# Design review: a helical minibinder against the enamine deaminase RidA

The target is the enamine deaminase RidA (YjgF/YER057c/UK114 family) from Actinomycetes; the chain shown may be one domain of it.

Target sequence: MAEFKRLNAYGGTRPLSWAVVAGETVYVAGMVGAPIDFDATTPGELIFDSSVEEQMRQTYRNIGVILERAGSSLLRIAQQTVFFTGDSREVMAANRVVRREVFGDHSPASAMAGVQNLFDPQCRLEIQAIAYKLETTPVQQ

Starting binder, 89 residues: SKFMKEFHKEQKVVKAAVELAQKLYTVEQLAALTEEQIKALHKALKKFLKKGLKKITDASAKKIDRRADYLAKHVISKVRNEARQELAQ

Backbone model:
């Protein structure tokens, strides 16, 4: 009945999903701040910018790509959780700049929490998001 | 969104940089780049990326230089990974 669809990671060669679409809701995997080749069949090297601000931008770019593929967008994010490592003041400063760039006047329900580690010491943040699909494509003009 | 539209413009420049790398080196060479080839490729890619980014953003020269430097590293990693995958087929 309702749509249930995986956007598979690495061509489905791993037990990983970039996102799961369930009805009108899109559940995005935790994304990190290095460029991702979403079409690759094997994991590549992740290269992190030393700037937390730039990692945050890249994380949202990655989420944006997956959301677009799922029929959604960054402005359709209803809820997000930001996991970060290290100095929270640095992350909060980055967030003040980046949230305006990404969301404008949109304000998703948000939590930000420091964790001891993420998978790579150079990875300073990871964002998990839940979004809704865009409205049905207009059929009239 | 404006944010994603700017990113998509940048991705076109990045795609062209990938194509440049693939014109400069064969698949076999890309899979086994030497340190000297990486330095040369990085320099060529960074120059190409700076030129392309200047056309799509009003960011400062310093920000463009930093972004181009970072993206060149990404392009090298991407083309190397793709070449290794292709040869492993």
């Amino acid at each position: 009945m309702a749509e249930f669809k995986r956007l598979n990671a690495y061509g489905g060669t791993r037990p990983l999903s970039w996102a799961v679409v369930a009805g009108e809701t899109v559940y995005v995997a935790g994304m990190v701040g290095a460029p991702i080749d979403f079409d690759a069949t094997t994991p590549g090297e992740l290269i992190f910018d030393s700037s937390v601000e730039e990692q945050m931008r890249q994380t949202y770019r990655n989420i944006g790509v997956i959301l677009e593929r799922a029929g959604s967008s960054l402005l359709r994010i209803a809820q997000q959780t930001v996991f970060f490592t290290g100095d929270s003041r640095e992350v909060m400063a980055a967030n003040r700049v980046v949230r305006r760039e990404v969301f404008g006047d949109h304000s998703p329900a948000s939590a930000m929490a420091g964790v001891q580690n993420l998978f790579d010491p150079q990875c300073r943040l990871e964002i998990q998001a839940i979004a809704y699909k865009l409205e049905t494509t207009p059929v009239q003009q | 969104s404006k944010f994603m539209k700017e990113f998509h413009k940048e991705q076109k420049v990045v795609k062209a940089a990938v194509e440049l790398a693939q014109k400069l080196y064969t698949v076999e060479q890309l899979a086994a780049l030497t340190e000297e080839q990486i330095k040369a490729l990085h320099k060529a890619l960074k120059k190409f990326l700076k030129k392309g980014l200047k056309k799509i953003t009003d960011a400062s020269a310093k920000k463009i230089d930093r972004r181009a430097d970072y993206l060149a590293k990404h392009v090298i990693s991407k083309v190397r990974n793709e070449a290794r995958q292709e040869l492993a087929q």

Every contact and outcome below is a structure prediction model's view of the interface, not a laboratory measurement.

## Trial 1: tyrosine in place of Phe7

This mutation was predicted to boost binding, a plain gain, and it was carried forward into the parent sequence. Phe7 sits on the binder's first helix, where its ring lay against the target's Arg61 and Val65. Tyr7 kept both of those contacts and added a hydrogen bond to the target's Gln58. The likely reason is that tyrosine keeps the aromatic ring while its hydroxyl gives a polar neighbor something to bond with. Elsewhere, the binder's Ser77 also came into contact with the target's Ile47.

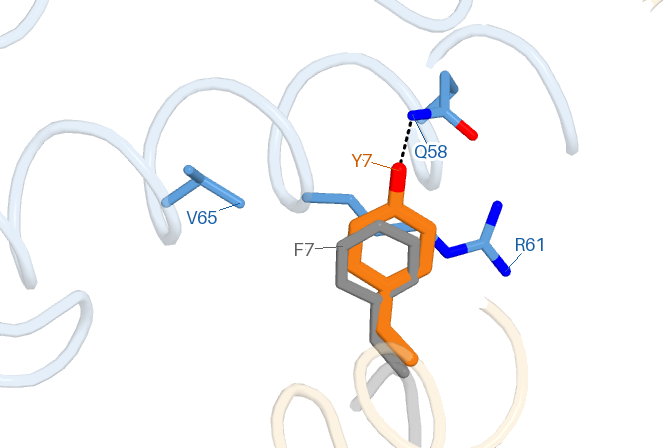
Tyrosine (orange) in place of the binder's Phe7 (gray), with the target's Gln58, Arg61 and Val65 in blue. Throughout, dashed lines are the polar contacts of just the one model drawn; the text counts only contacts that most of the models share.

## Trial 2: phenylalanine in place of His74

No clear change in predicted binding came from this mutation, so the parent sequence stayed as it was. His74, on the binder's fourth helix, rested against the target's Pro35. Phe74 held that contact and reached Ile36 as well. Around it, the binder's Lys78 gained contact with the target's Asp37, and Asn81 gained a hydrogen bond to the backbone of Thr42. Against that, Arg67 lost its hydrogen bond to Gln58, and Ser77 lost both its hydrogen bond to Glu45 and its contact with Ile47. The extra nonpolar surface was probably offset by these losses.

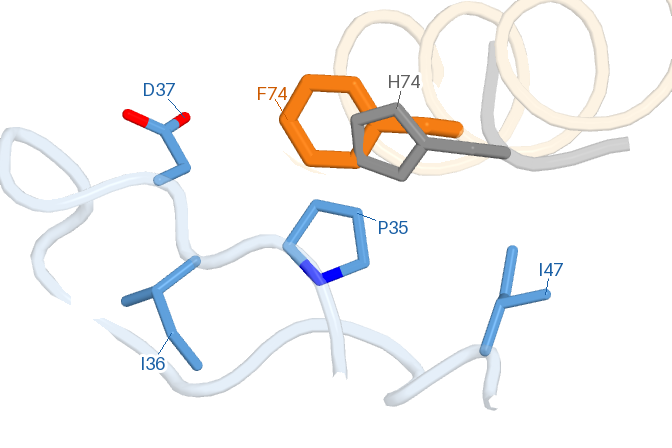
Phenylalanine in place of the binder's His74, near the target's Pro35, Ile36, Asp37 and Ile47.

## Trial 3: alanine in place of Asn81

The score hardly moved, and Asn81 was kept. This residue lies toward the end of the binder's fourth helix, where in the parent sequence it made only slight contact with the target's Pro43 and Gly44. Ala81 made no lasting contact at all. Asn81 was contributing little, so it is unsurprising that trimming it cost little in the prediction. The result says nothing against a side chain here that could do more.

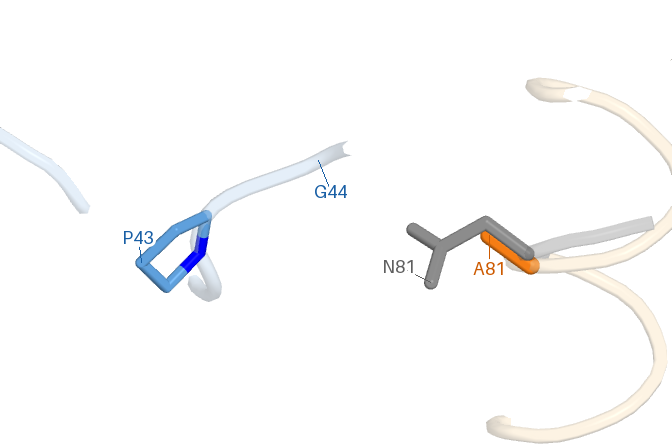
Alanine in place of the binder's Asn81, beside the target's Pro43 and Gly44.

## Trial 4: proline in place of Met4

Binding was predicted to be far weaker, and the mutation was dropped. Met4, on the binder's first helix, lay against the target's Gly64, Val65 and Leu74, a largely nonpolar patch. With Pro4 the model no longer settled on a reliable placement of the binder, so no new contacts can be read with any trust. Proline is a poor fit within most helices and is smaller than methionine; either property could have contributed to the predicted loss.

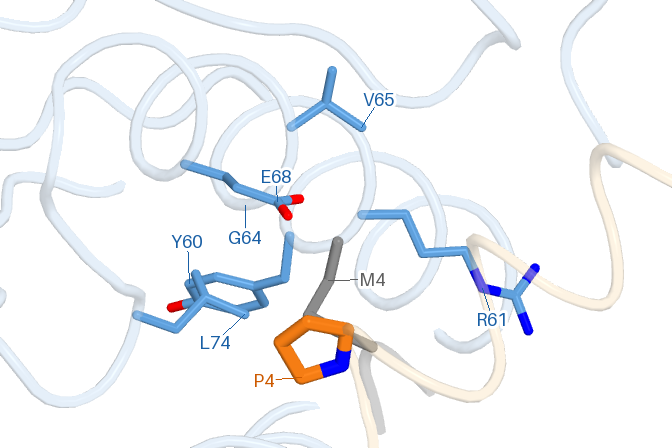
Proline in place of the binder's Met4, with the target's Tyr60, Arg61, Gly64, Val65, Glu68 and Leu74.

## Trial 5: serine in place of Phe3

This was another large predicted loss, and Phe3 stayed. In the parent sequence, Phe3 touched more of the target than any other binder residue: Arg57, Tyr60, Arg61, Leu74, Glu101 and Val102. With Ser3 the model could not place the binder dependably. Serine is small and polar, so it probably cannot replace the broad nonpolar contact that the phenylalanine ring supplied.

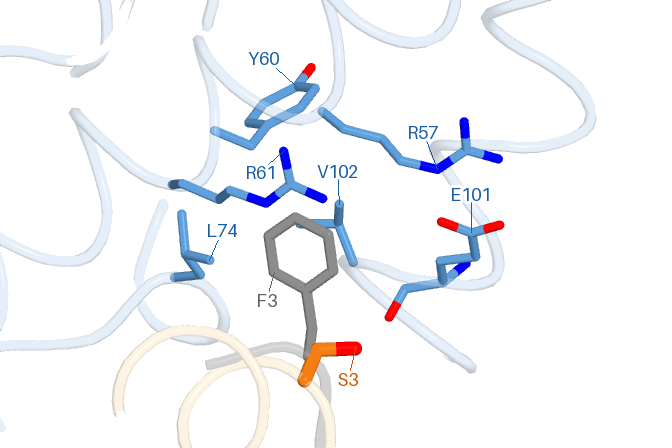
Serine in place of the binder's Phe3, the variant laid onto the earlier design's pose, with the target's Arg57, Tyr60, Arg61, Leu74, Glu101 and Val102.

## Trial 6: phenylalanine in place of Ser77

The mutation was expected to hurt binding badly, and it was not kept. Ser77 sits on the binder's fourth helix, where it made a hydrogen bond to the target's Glu45 and touched Ile47. Phe77 instead lay against Arg69 of the target, in a different predicted pose of the whole binder. The small serine had evidently fitted the original arrangement. A plausible reading is that the much larger ring did not, although the shift in pose makes a contact-by-contact comparison unsafe.

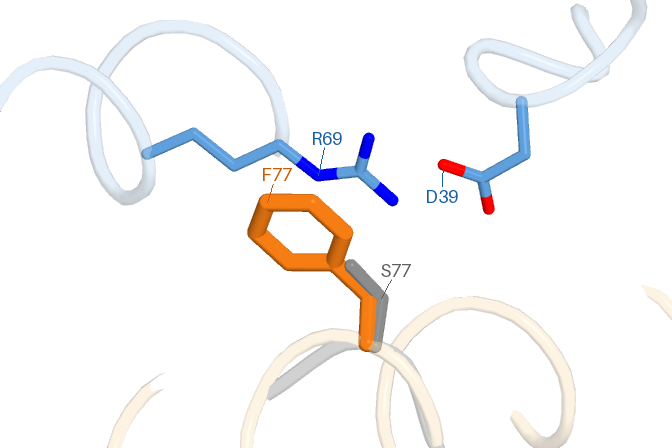
Phenylalanine in place of the binder's Ser77, the old binder laid onto the new pose, with the target's Asp39 and Arg69.

## Trial 7: glutamate in place of Phe3

Glutamate proved far inferior by the score, and the parent sequence kept its phenylalanine. The contacts at stake were again those of Phe3 with the target's Arg57, Tyr60, Arg61, Leu74, Glu101 and Val102. Once more, the model gave no trustworthy placement for the variant. Two arginines in this region might seem to invite a negative charge, but glutamate lacks the nonpolar ring, and that loss probably outweighed any attraction.

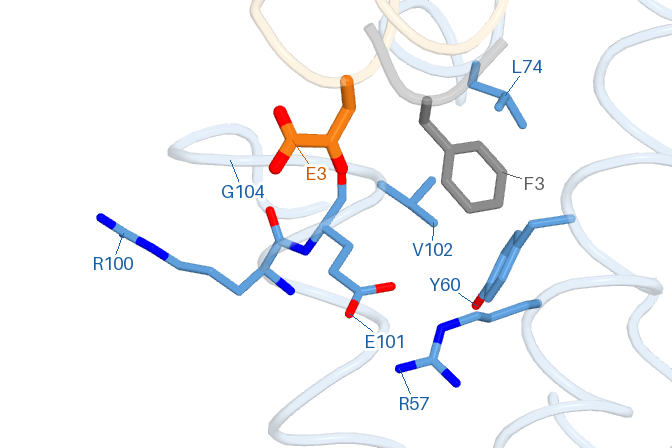
Glutamate in place of the binder's Phe3, with the target's Arg57, Tyr60, Leu74, Arg100, Glu101, Val102 and Gly104.

## Trial 8: lysine in place of Met4

Predicted binding was much weaker with lysine, and the mutation was set aside. Met4's contacts with the target's Gly64, Val65 and Leu74 disappeared, and Lys4 formed a salt bridge with Glu68 instead. The neighboring Tyr7 exchanged its hydrogen bond to Gln58 for one to Glu68 and also touched Gly64. On the fourth helix, Arg67 lost its salt bridge with Glu54, and Ser77 lost its contact with Ile47. The new salt bridge evidently did not make up for the rest, perhaps because a charged side chain suits this mostly nonpolar patch poorly.

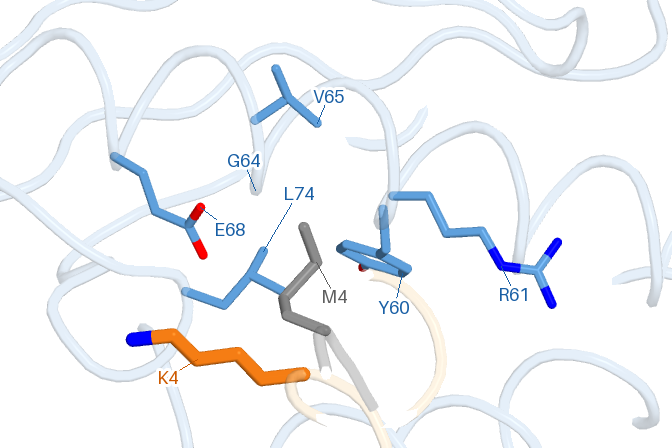
Lysine in place of the binder's Met4, with the target's Tyr60, Arg61, Gly64, Val65, Glu68 and Leu74.

## Trial 9: glutamine in place of Met4

Here the prediction showed no meaningful gain or loss, and Met4 was retained. Gln4 kept contact with the target's Gly64 but gave up Val65 and Leu74. In return, its side chain made a hydrogen bond to the backbone of Arg61. Glutamine is polar but uncharged and similar in length to methionine, so the new hydrogen bond may have roughly paid for the nonpolar contact that was lost.

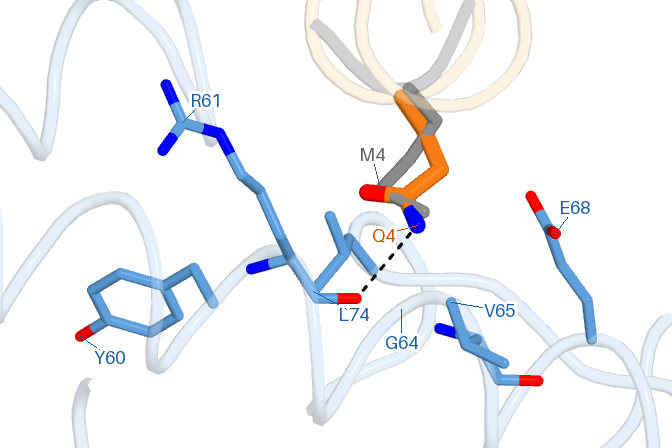
Glutamine in place of the binder's Met4, with the target's Tyr60, Arg61, Gly64, Val65, Glu68 and Leu74.

## Trial 10: glutamate in place of Arg67

This mutation was predicted to diminish binding, a plain loss, and was not adopted. Arg67, on the binder's fourth helix, made a salt bridge with the target's Glu54 and a hydrogen bond to Gln58, while sitting near the like charge of Arg61. Glu67 kept no steady contact with the target. Nearby, the binder's Tyr70 lost its contact with Phe48. Reversing the charge would be expected to turn attraction to Glu54 into repulsion, and removing the unfavorable pairing with Arg61 did not rescue the score.

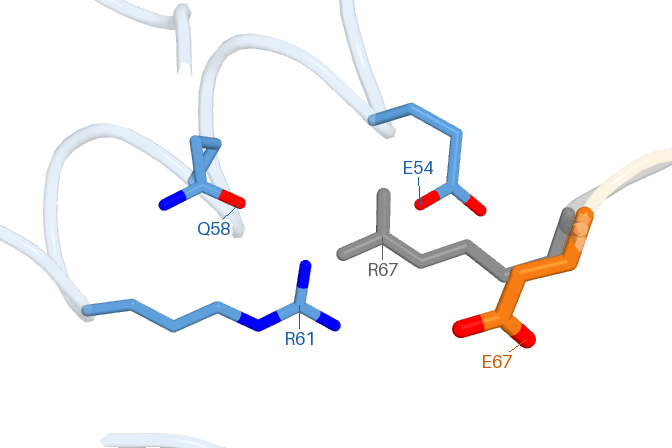
Glutamate in place of the binder's Arg67, with the target's Glu54, Gln58 and Arg61.

## Trial 11: glutamate in place of Arg66

The variant was inferior by the score, and Arg66 remained. In the parent sequence, this fourth-helix residue held a salt bridge with the target's Asp49 and a hydrogen bond to Ser50. Glu66 made neither. Several small shifts followed: Ser77 bonded to the backbone of Glu45 rather than its side chain, Asn81 touched Gly44, and Gln85 made a hydrogen bond to the backbone of Thr41, while Arg67 lost its hydrogen bond to Gln58. The likeliest cause of the predicted loss is a negative charge placed where the target already has one.

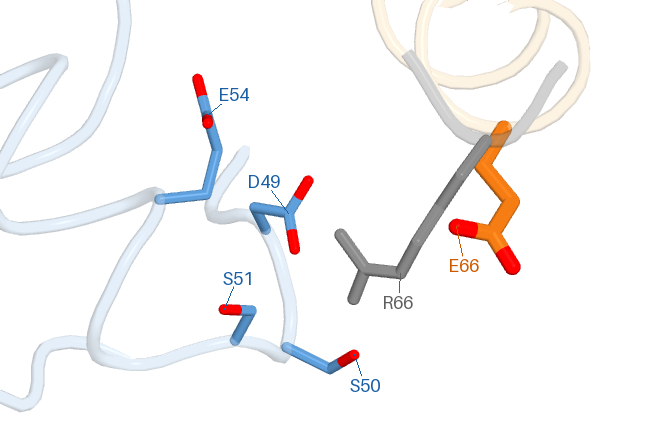
Glutamate in place of the binder's Arg66, with the target's Asp49, Ser50, Ser51 and Glu54.

## Trial 12: methionine in place of Arg67

Methionine was expected to hurt, and the parent sequence did not change. Met67 made no steady contact, so the salt bridge with the target's Glu54 and the hydrogen bond to Gln58 were both gone. Tyr70 also lost its hydrogen bond to the backbone of Ile47, and Ser77 lost its contact with Ile47 and bonded to the backbone of Glu45 instead of its side chain. Lys73 gained contact with Ile47, while Lys63 came near the like charge of Arg57. Methionine is long but uncharged, which suggests that length alone does not meet the need at this position.

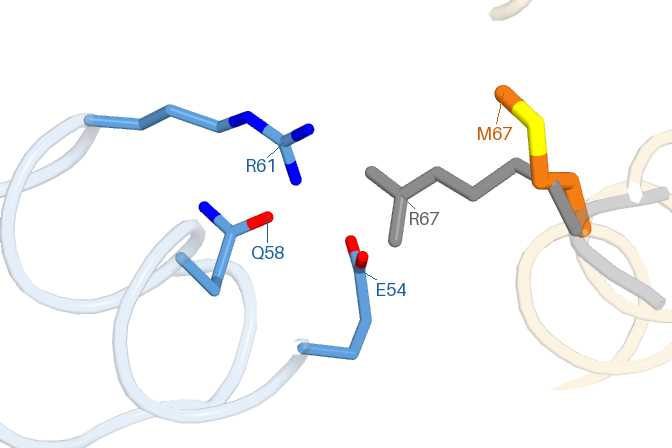
Methionine in place of the binder's Arg67, with the target's Glu54, Gln58 and Arg61.

## Trial 13: histidine in place of Asn81

Predicted binding was stronger, a plain gain, and histidine joined Tyr7 in the parent sequence. Asn81 had only grazed the target's Pro43 and Gly44. His81 made hydrogen bonds to both the side chain and the backbone of Thr42 and rested against Gly44. The binder's Gln85 also came into contact with Thr42. Histidine is larger than asparagine and still polar, which probably lets it engage this loop more fully.

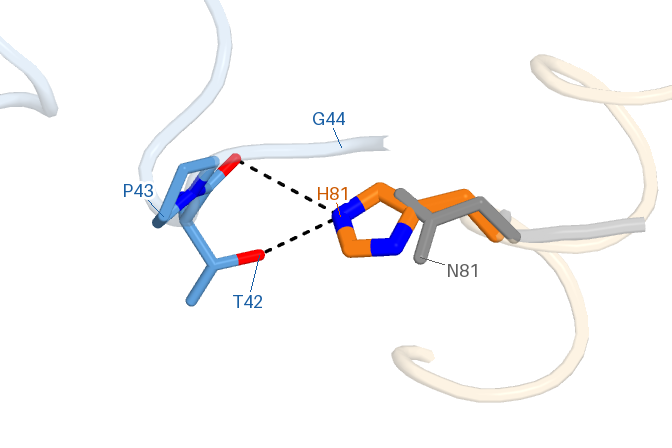
Histidine in place of the binder's Asn81, with the target's Thr42, Pro43 and Gly44.

## Trial 14: leucine in place of Tyr70

Leucine was superior by the score, again by a plain margin, and was carried forward with Tyr7 and His81. Tyr70, on the fourth helix, had touched the target's Pro35, Ile47, Phe48 and Asp49 and made a hydrogen bond to the backbone of Ile47. Leu70 kept only Pro35 and Asp49. Elsewhere, Lys73 gained contact with Ile47 and His81 gained a hydrogen bond to the backbone of Pro43, but Arg67 lost its salt bridge with Glu54 and Ser77 its contact with Ile47. On balance, the listed contacts do not explain the predicted gain.

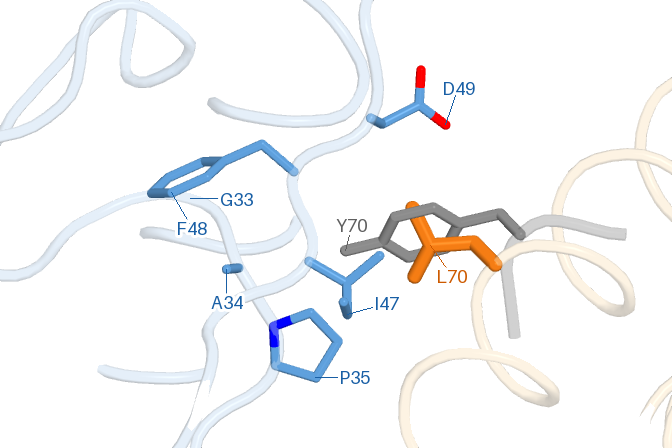
Leucine in place of the binder's Tyr70, with the target's Gly33, Ala34, Pro35, Ile47, Phe48 and Asp49.

## Trial 15: asparagine in place of Lys78

The model saw no real difference, and Lys78 stayed. This fourth-helix residue formed a salt bridge with the target's Asp37; the shorter, uncharged Asn78 made only slight contact there. His81 lost its hydrogen bonds to Thr42 and to the backbone of Pro43. On the other side of the ledger, His74 touched Ile36 and Ser77 made a hydrogen bond to the backbone of Glu45. Those gains look modest beside the losses, so the level score is not well explained by the contacts.

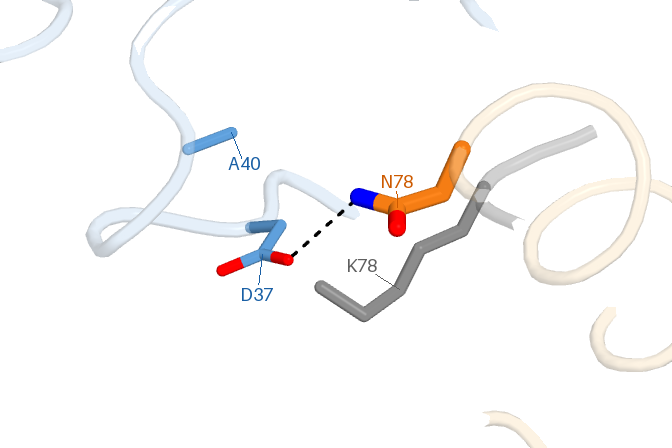
Asparagine in place of the binder's Lys78, with the target's Asp37 and Ala40.

## Trial 16: arginine in place of Gln85

Predicted binding was essentially unchanged, and the mutation was not taken up. Gln85, near the end of the fourth helix, lay against the target's Thr42, and Arg85 did the same. The only other listed change was that Leu70 gained contact with Ile47. The added positive charge found no acidic partner on the target, which may be why it brought no benefit.

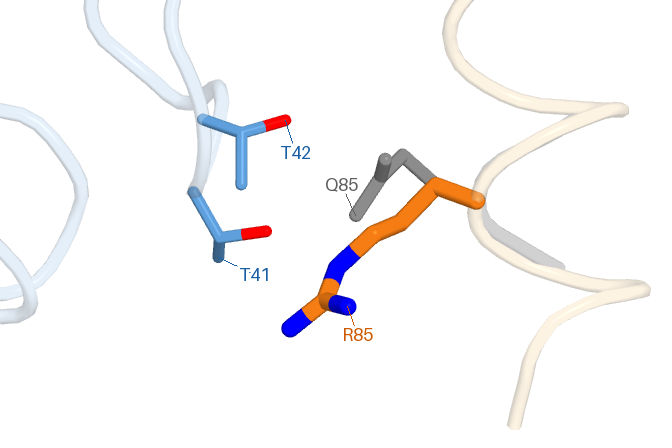
Arginine in place of the binder's Gln85, with the target's Thr41 and Thr42.

## Trial 17: lysine in place of Arg66

This swap left the score about level, and Arg66 was kept. Lys66 reproduced both of the old contacts, the salt bridge with the target's Asp49 and the hydrogen bond to Ser50, and Leu70 gained contact with Ile47. Since lysine and arginine are both long and positively charged, the result suggests that this position needs the charge more than it needs arginine in particular.

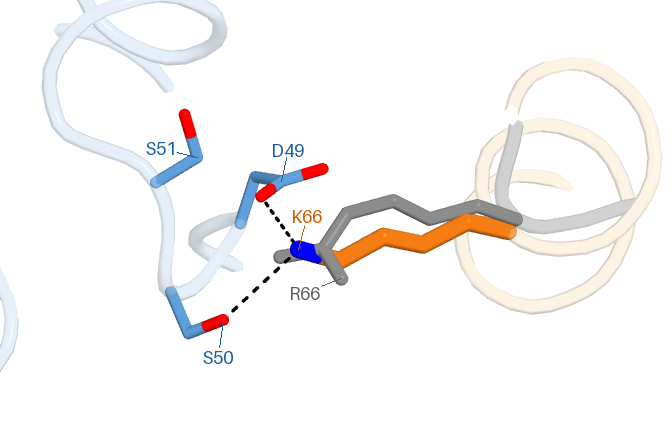
Lysine in place of the binder's Arg66, with the target's Asp49, Ser50 and Ser51.

## Trial 18: lysine in place of Arg67

At this neighboring position, the same exchange gave a plain predicted loss, and Arg67 was retained. In the current parent sequence, Arg67 made a hydrogen bond to the target's Gln58 and sat near the like charge of Arg61. Lys67 kept the unfavorable proximity to Arg61 but lost the hydrogen bond. The loss of that bond is the likely reason for the lower score, since the positive charge itself was unchanged.

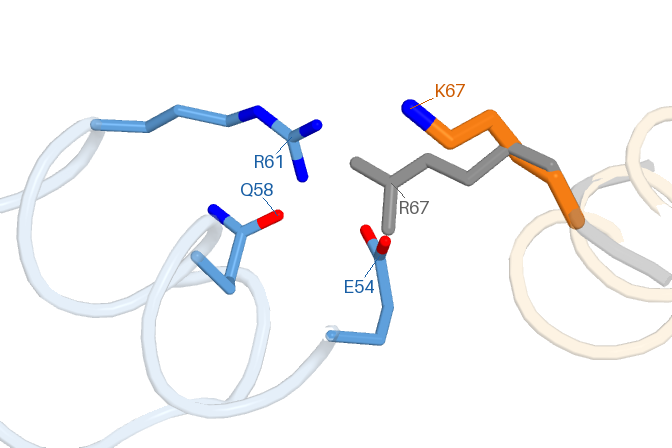
Lysine in place of the binder's Arg67, with the target's Glu54, Gln58 and Arg61.

## Trial 19: asparagine in place of Phe3

Asparagine was predicted to weaken binding severely, and the parent sequence stood. Phe3 still spanned the target's Arg57, Tyr60, Arg61, Leu74, Glu101 and Val102, and with Asn3 the model again found no dependable placement. Asparagine is polar and lacks an aromatic ring, so it probably cannot cover the same nonpolar surface.

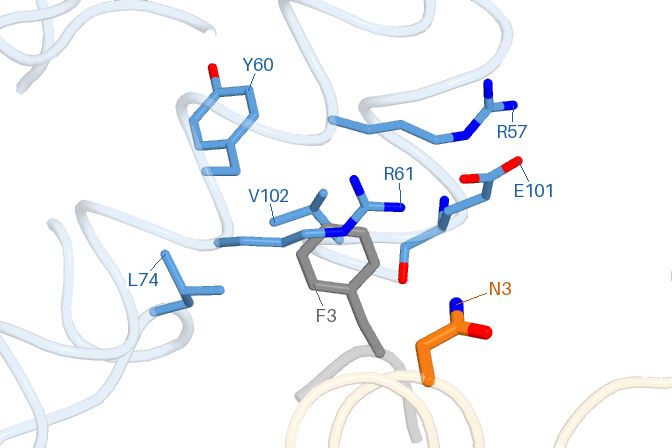
Asparagine in place of the binder's Phe3, the variant laid onto the earlier design's pose, with the target's Arg57, Tyr60, Arg61, Leu74, Glu101 and Val102.

## The resulting design

The best design carries three mutations: tyrosine at position 7, leucine at position 70 and histidine at position 81. Its binding is predicted to be far stronger than that of the starting binder, and the model is confident in its interface.

Final binder: SKFMKEYHKEQKVVKAAVELAQKLYTVEQLAALTEEQIKALHKALKKFLKKGLKKITDASAKKIDRRADLLAKHVISKVRHEARQELAQ

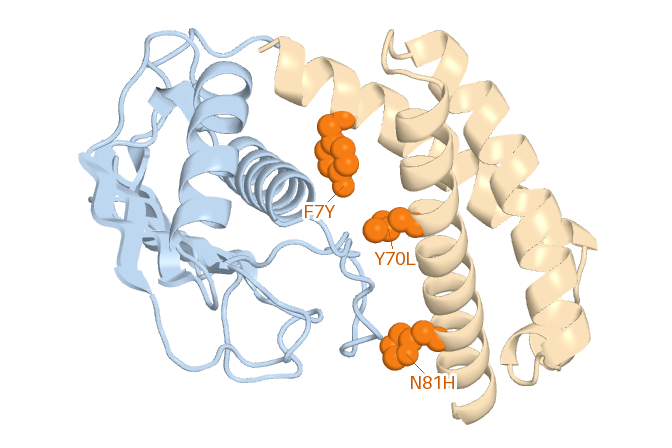
The whole final complex, with the target in pale blue, the binder in pale orange, and the side chains that differ from the start as orange spheres.

## What this target wants from a binder

The predictions favor a binder that uses two helices. The first presents nonpolar and aromatic side chains to the target's helical surface around Arg57 to Leu74 and Glu101 to Val102. The fourth brings mostly polar and positively charged side chains to the loops between Pro35 and Ser51.

On the first helix, position 3 looks like the anchor. Phenylalanine is favored there, and serine, glutamate and asparagine were all predicted to be severely harmful; other large nonpolar residues remain untested. Position 4 favors methionine, tolerates glutamine, and should avoid lysine and proline. Position 7 favors tyrosine, which adds a polar contact without giving up the ring.

On the fourth helix, position 66 wants a positive charge facing Asp49, from either arginine or lysine, and not glutamate. Position 67 is stricter: arginine was preferred to glutamate, methionine and lysine. All three lost the hydrogen bond to Gln58, but that bond also vanished in the His74 trial without a clear penalty, so it may not be the whole story. Leucine is favored over tyrosine at position 70, for reasons the contacts leave open. Position 77 should stay small, given the large predicted loss with phenylalanine. Position 81 favors histidine, which engages Thr42, while alanine did no better than asparagine.

Positions 74, 78 and 85 tolerated the single change tried at each, so they offer some freedom for further design. A new contact there, or even a new salt bridge as at position 4, is no assurance of a better prediction if the rest of the interface pays for it.